# Side chains at the interface of a minibinder and a four helix bundle

The target was a four helix bundle protein from the Bacteroidota/Chlorobiota group.

Target sequence: MAKIEKFEDLKCWQAARELVKMVYVACEDGKFVKDFDTKSQIRRAALSTMNNIAEGFGRASDKEFIRFLEIAQSSAMEVKSITYVLIDLNYLPEDKIMEISKKAEETKSITLALIRYLRNKK

Starting minibinder: DMTPEEIHERLKANLEGAENGDEEALLEIKKVLAYYIFGSTDGVDKLEDPEDTIKAAKEVIEDLEEYLKFANQ

This is the structural model for those sequences.
């Protein structure tokens, strides 16, 4: 394994961190600002993505790490799911919504790659 | 730095060779996977079993295809 001594070095965590930033910035823009419920849910899902990767990394076993990574990739898809509310209600410019959705998919993809790696090593 | 498209292309290009025992193709797959997951090729030796490496690569290729299909819409 590369010298991954802290969760900040994981590509999936870095992608999740960017997802969180994009979501929080988006929550301050447009008609989205006034929908407290949707903002709360999408922010919580984005944070869950980032935080489950970090928490899983701290576990002693790869099996437990994988459990947290599965939650993280599911949380990333929850973000994507919520972006359809943003689309349907025209809360943001469509290109901004697609940037969030695309980052969520990227985060899922890298997280799944780590899961595949952990399942197949040793 | 490789893009997800480049990672996908390099994994696919080397899969058949690795399945046929080509050590250079297998090494390339290991390097690409390590880069995608960790941003570095330093972990290449942790996927030592060729069958396990190839299985991981196939799964990652499928996951990347799903992502790229969406990302390129």
């Amino acid at each position: 394994m590369a010298k991954i001594e802290k969760f900040e070095d994981l590509k999936c965590w870095q992608a999740a961190r960017e997802l969180v930033k994009m979501v929080y910035v988006a929550c301050e823009d447009g008609k989205f600002v006034k929908d407290f419920d949707t903002k709360s849910q999408i922010r919580r899902a984005a944070l869950s993505t980032m935080n489950n990767i970090a928490e899983g990394f701290g576990r002693a076993s790869d099996k437990e790490f994988i459990r947290f990574l599965e939650i993280a990739q599911s949380s990333a898809m929850e973000v994507k799911s919520i972006t359809y509310v943003l689309i349907d209600l025209n809360y943001l410019p469509e290109d901004k919504i697609m940037e969030i959705s695309k980052k969520a998919e990227e985060t899922k993809s890298i997280t799944l790659a780590l899961i595949r790696y952990l399942r197949n090593k040793k | 730095d490789m893009t997800p498209e480049e990672i996908h292309e390099r994994l696919k290009a080397n899969l058949e060779g690795a399945e046929n025992g080509d050590e250079e193709a297998l090494l390339e797959i290991k390097k690409v996977l390590a880069y995608y997951i960790f941003g570095s090729t330093d972990g290449v030796d942790k996927l030592e079993d060729p069958e396990d490496t190839i299985k991981a690569a196939k799964e990652v290729i499928e996951d990347l295809e799903e992502y790229l299909k969406f990302a390129n819409q």

Every structure and binding outcome described here was predicted by computation rather than measured.

## The loop and the end of helix 3

The first step, D45E, lengthened a binder loop aspartate that had no stable contact with the target. The mutant's predicted binding was preserved. Glutamate found no partner either, and a salt bridge from binder E66 to target K108 disappeared at no apparent cost. The starting design remained the parent.

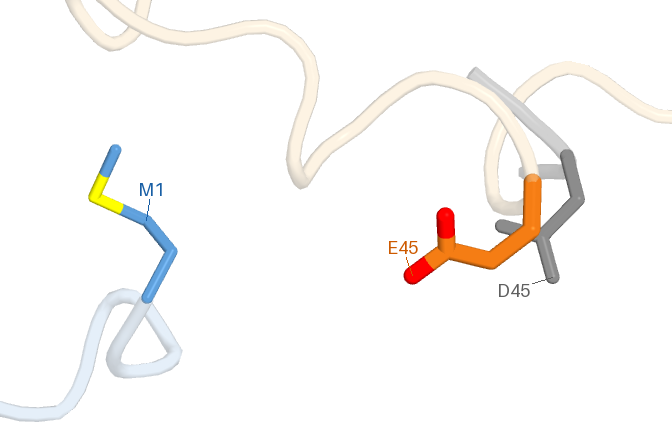
D45E near target M1, with the old side chain in gray, the new one in orange and target residues in blue. Each close-up shows one of several predicted models, with close polar atoms joined by dashes; the discussion ignores those that don't recur across predictions.

F70L replaced a helix 3 ring that lay against target K80, M98, S101, K102 and E105. Its effect on predicted binding was detrimental. Leucine reached only E105, probably being too small to span the patch, so F70 stayed.

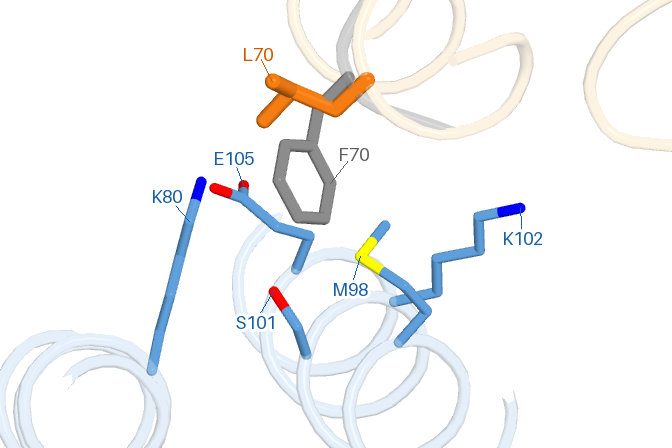
F70L with target K80, M98, S101, K102 and E105.

In the loop, D42E extended a residue resting on target A2. With this swap introduced, modelled binding held steady. Glutamate only grazed target M1 and A2, suggesting that little depended on this contact, and the parent was unchanged.

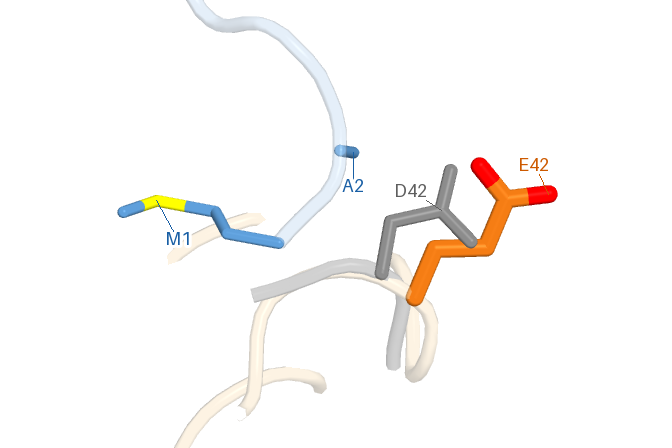
D42E beside target M1 and A2.

L47F changed a loop leucine that touched target Y117 and K121. For predicted binding, the swap was beneficial, and this design became the parent. The new ring lay against Y117 alone, while binder K46 gained contact with target I4 and a backbone hydrogen bond to Y117, and binder D52 reached K121. Aromatic pairing may have settled the loop, outweighing the binder's lost contacts with target K108 and M98.

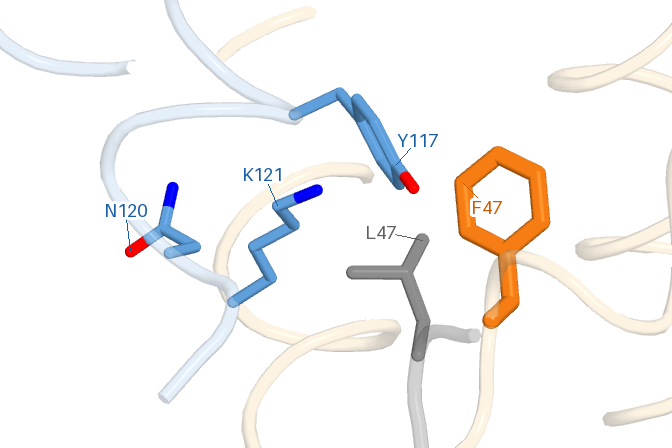
L47F with target Y117, N120 and K121.

E66A trimmed a helix 3 glutamate that no longer had a lasting partner. Computed binding was preserved in the mutant. Alanine made no stable contact either, consistent with a dispensable side chain, and the swap was not kept.

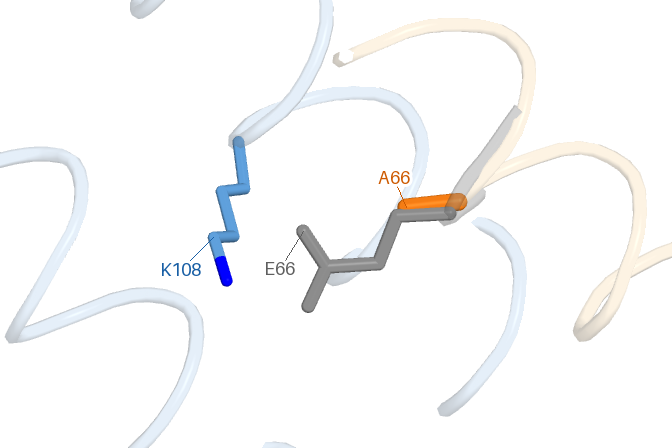
E66A near target K108.

F70D put an acid in place of the ring, which still covered target K80, S101, K102 and E105. The predicted effect on binding was detrimental, and the parent stood. Aspartate held none of these contacts. As with leucine, the likely cost was losing a broad face that could lie along the carbon stems of polar side chains.

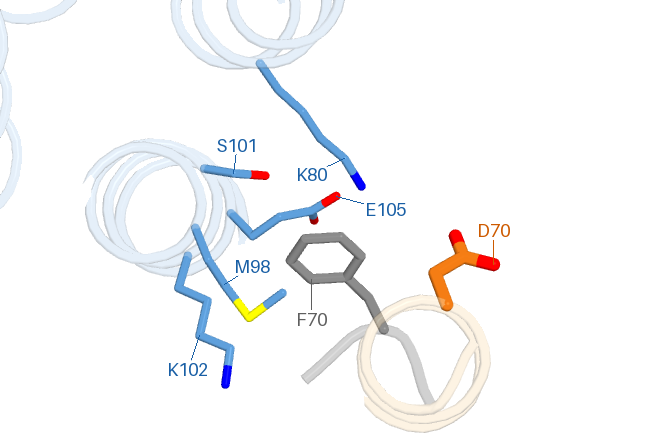
F70D with target K80, M98, S101, K102 and E105.

## The middle of helix 3 and the loop glycines

D63F replaced an aspartate that touched target L112 and formed a salt bridge with target R116. Introducing it gave looser predicted binding, and it was dropped. The binder shifted, with F63 against target E105, E106 and S109, and binder E48, D49 and T53 hydrogen bonding to target N120. These gains apparently did not repay the loss of the salt bridge and the original seating.

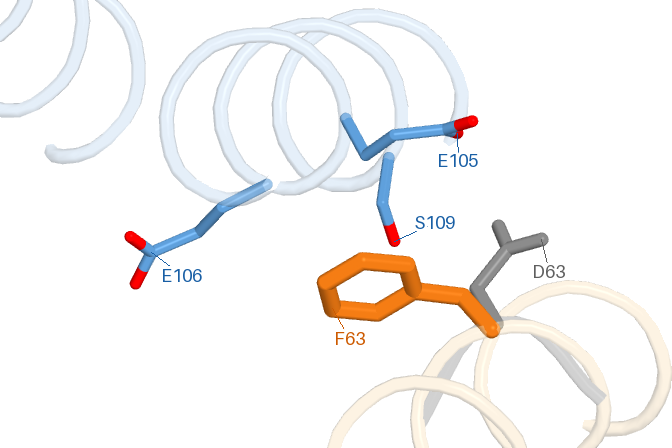
D63F with target E105, E106 and S109, the old binder superimposed on the new pose.

G43N added a side chain where a loop glycine just brushed target A2. For modelled binding, it was neutral. Asparagine hydrogen bonded to the A2 backbone, and binder D45 paired with target K3, but these bonds may have done little more than replace bonds to water. The parent kept its glycine.

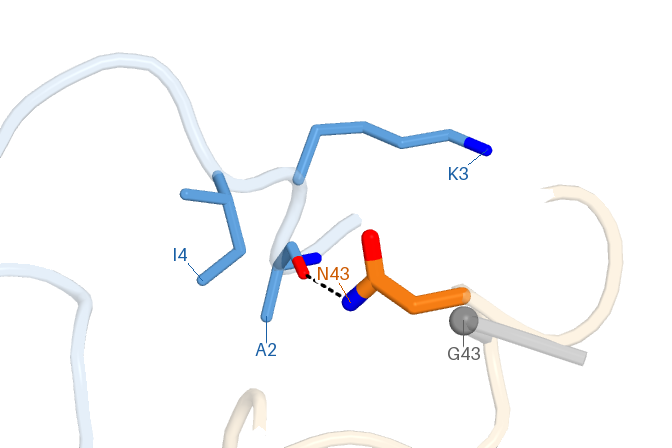
G43N beside target A2, K3 and I4.

G39A added a methyl group to another loop glycine, in marginal contact with target K11. The mutant showed enhanced predicted binding and became the parent, now carrying L47F+G39A. Alanine only skimmed target D9, K11 and Q14, so contacts hardly explained the gain. It may have stiffened the loop near the backbone hydrogen bond between binder I37 and target K11.

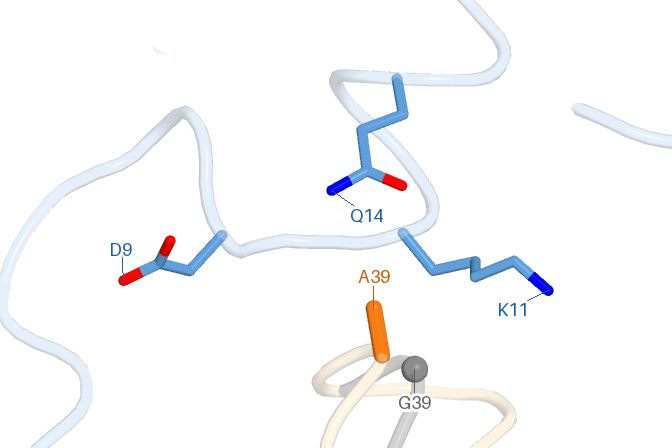
G39A with target D9, K11 and Q14.

## The face of helix 3 and the start of the loop

Y67R exchanged a helix 3 tyrosine lying across target E105, E106 and S109. The effect on computed binding was strongly detrimental, and Y67 stayed. Arginine touched the same residues, but binder D63 replaced binder Y36 as the hydrogen bond partner of S109, and binder D52 and A56 left target N120. Despite the nearby glutamates, this site seemed to prefer a flat ring to a flexible cation.

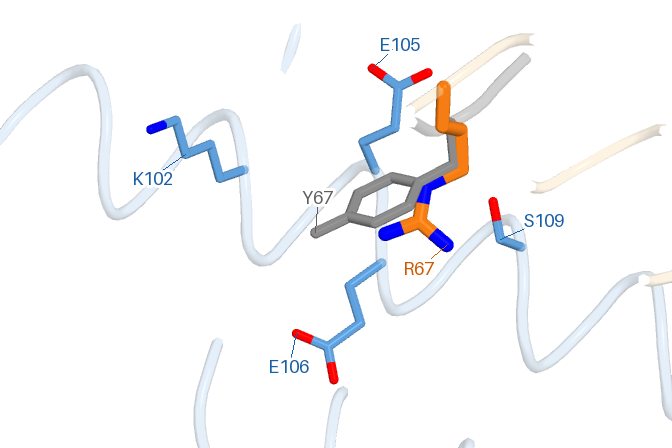
Y67R with target K102, E105, E106 and S109.

E59D shortened a helix 3 glutamate that leaned on target R116 and hydrogen bonded to target N120. With aspartate there, predicted binding was looser, so E59 was retained. D59 gained a salt bridge to R116 but lost the bond to N120, which also parted from binder D52 and A56. Reach probably mattered more than another ion pair.

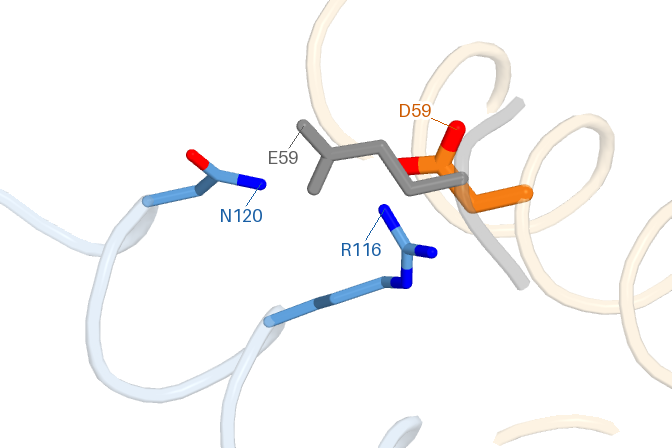
E59D with target R116 and N120.

Next door, V60F enlarged a valine seated against target A113 and R116. For predicted binding, this was highly detrimental, and it was discarded. The ring kept only A113, and the binder lost packing at target N120 and the K46 backbone bond to target Y117. The extra bulk likely wedged the surfaces apart.

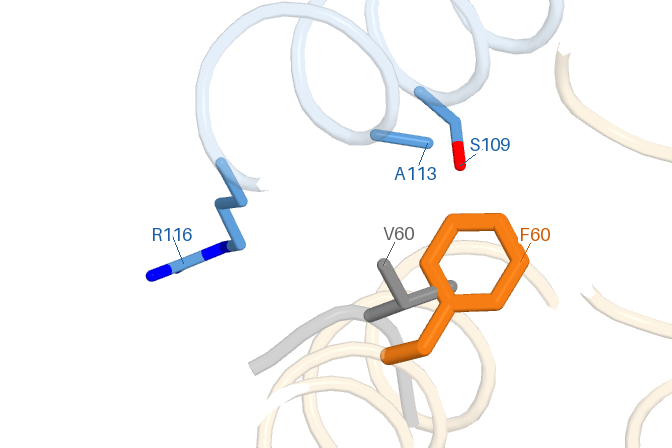
V60F with target S109, A113 and R116.

A39Q lengthened the loop alanine that lightly touched target D9, K11 and Q14. The mutant's modelled binding was greatly diminished, and alanine stayed. Glutamine lay against K11 and hydrogen bonded to Q14, while distant binder A71 lost its backbone hydrogen bond to target K102. The local contacts did not explain the drop; perhaps anything much larger than alanine disturbed the overall fit.

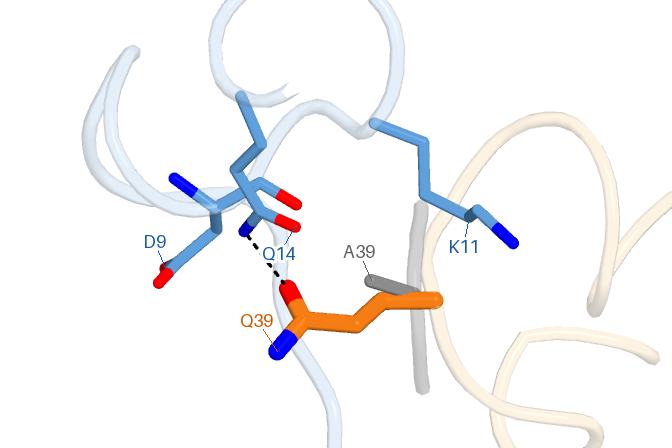
A39Q with target D9, K11 and Q14.

D63S removed the helix 3 carboxylate that paired with target R116 beside target L112. Its predicted effect on binding was severely detrimental, leaving the parent in place. Serine scarcely reached target S109 and L112. Binder E59 took over the salt bridge to R116 but gave up target N120, and binder E66 came close to the like charge of target E105. Together with D63F, this suggested that position 63 needed its acid.

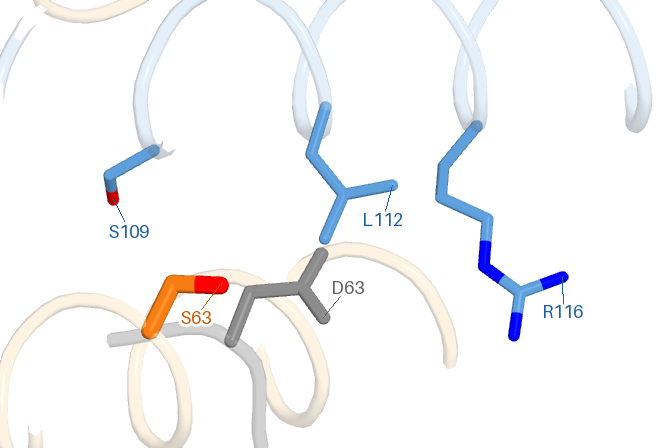
D63S with target S109, L112 and R116.

## Loop charges and the start of helix 3

G43R placed a long cation at a loop glycine that had no persistent target contact in this parent. Introducing it gave tighter predicted binding, and L47F+G39A+G43R became the parent. Binder R43 and K46 both formed salt bridges with target E5, and binder E51 paired with target K122, although contacts with target I4 and one with N120 lapsed. Charge and reach probably supplied what asparagine had not.

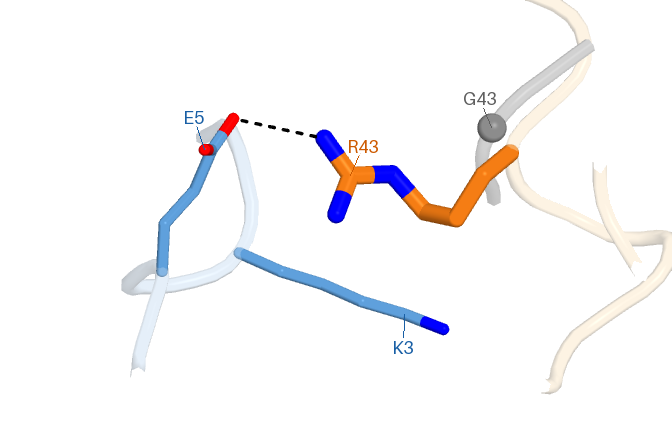
G43R beside target K3 and E5.

On helix 3, A56V enlarged an alanine just within reach of target R116, Y117 and N120. For computed binding, the swap was neutral, and it was not adopted. Valine settled against Y117 and N120, but binder I37, E51 and D52 lost contacts with target Y117, K122 and K121, respectively, plausibly cancelling the gain.

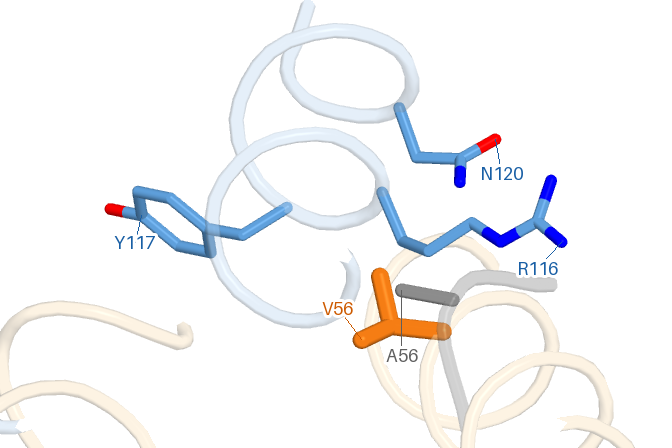
A56V with target R116, Y117 and N120.

K46E reversed the charge of the loop lysine that paired with target E5 and met target Y117 through packing and a backbone hydrogen bond. Predicted binding was sharply diminished in this mutant, so K46 stayed. Glutamate still touched and hydrogen bonded to Y117, but both salt bridges to E5 vanished, as did the one from binder E51 to target K122. Repulsion from E5 was the likely cause.

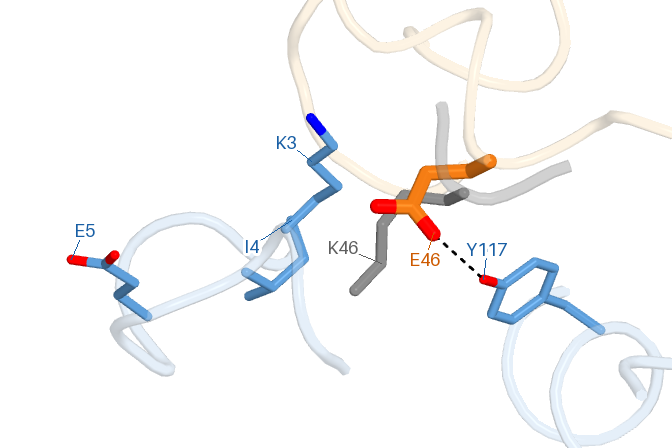
K46E with target K3, I4, E5 and Y117.

## The whole interface

The best design was L47F+G39A+G43R, with all its swaps in the loop, and it was predicted to bind far better than the start, in a confidently modelled complex.

Final sequence: DMTPEEIHERLKANLEGAENGDEEALLEIKKVLAYYIFASTDRVDKFEDPEDTIKAAKEVIEDLEEYLKFANQ

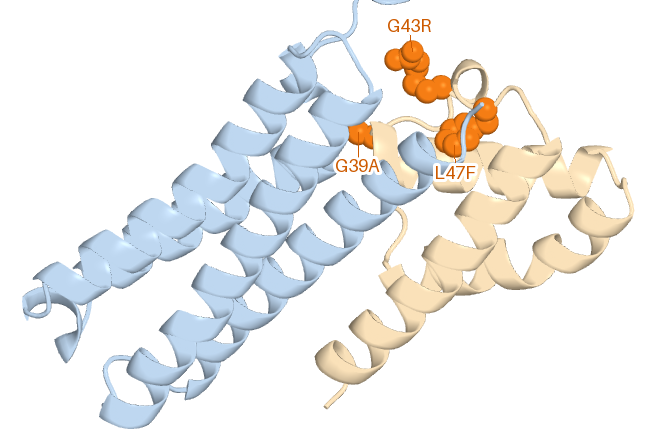
The final complex, with the target in pale blue, the binder in pale orange and the side chains changed by L47F+G39A+G43R as orange spheres.

On binder helix 3, the predictions favored aromatic rings at 67 and 70, lying over the polar surface around target E105, and a compact valine at 60 against target A113. They also favored acids of specific lengths: aspartate at 63 for target R116, and glutamate at 59 to reach target N120. On helix 2, binder Y36, I37 and F38 covered target L10, I110, A113, L114 and Y117, but were never varied.

In the binder loop, the predictions favored alanine at 39, an aromatic ring at 47 against target Y117, and positive charges at 43 and 46 facing target E5. The swaps tried at binder positions 42, 45, 56 and 66 made little difference. The changes to avoid, by these predictions, were bulk at 39 or 60, an acid at 46, a shorter acid at 59, and loss of the carboxylate at 63 or the rings at 67 and 70.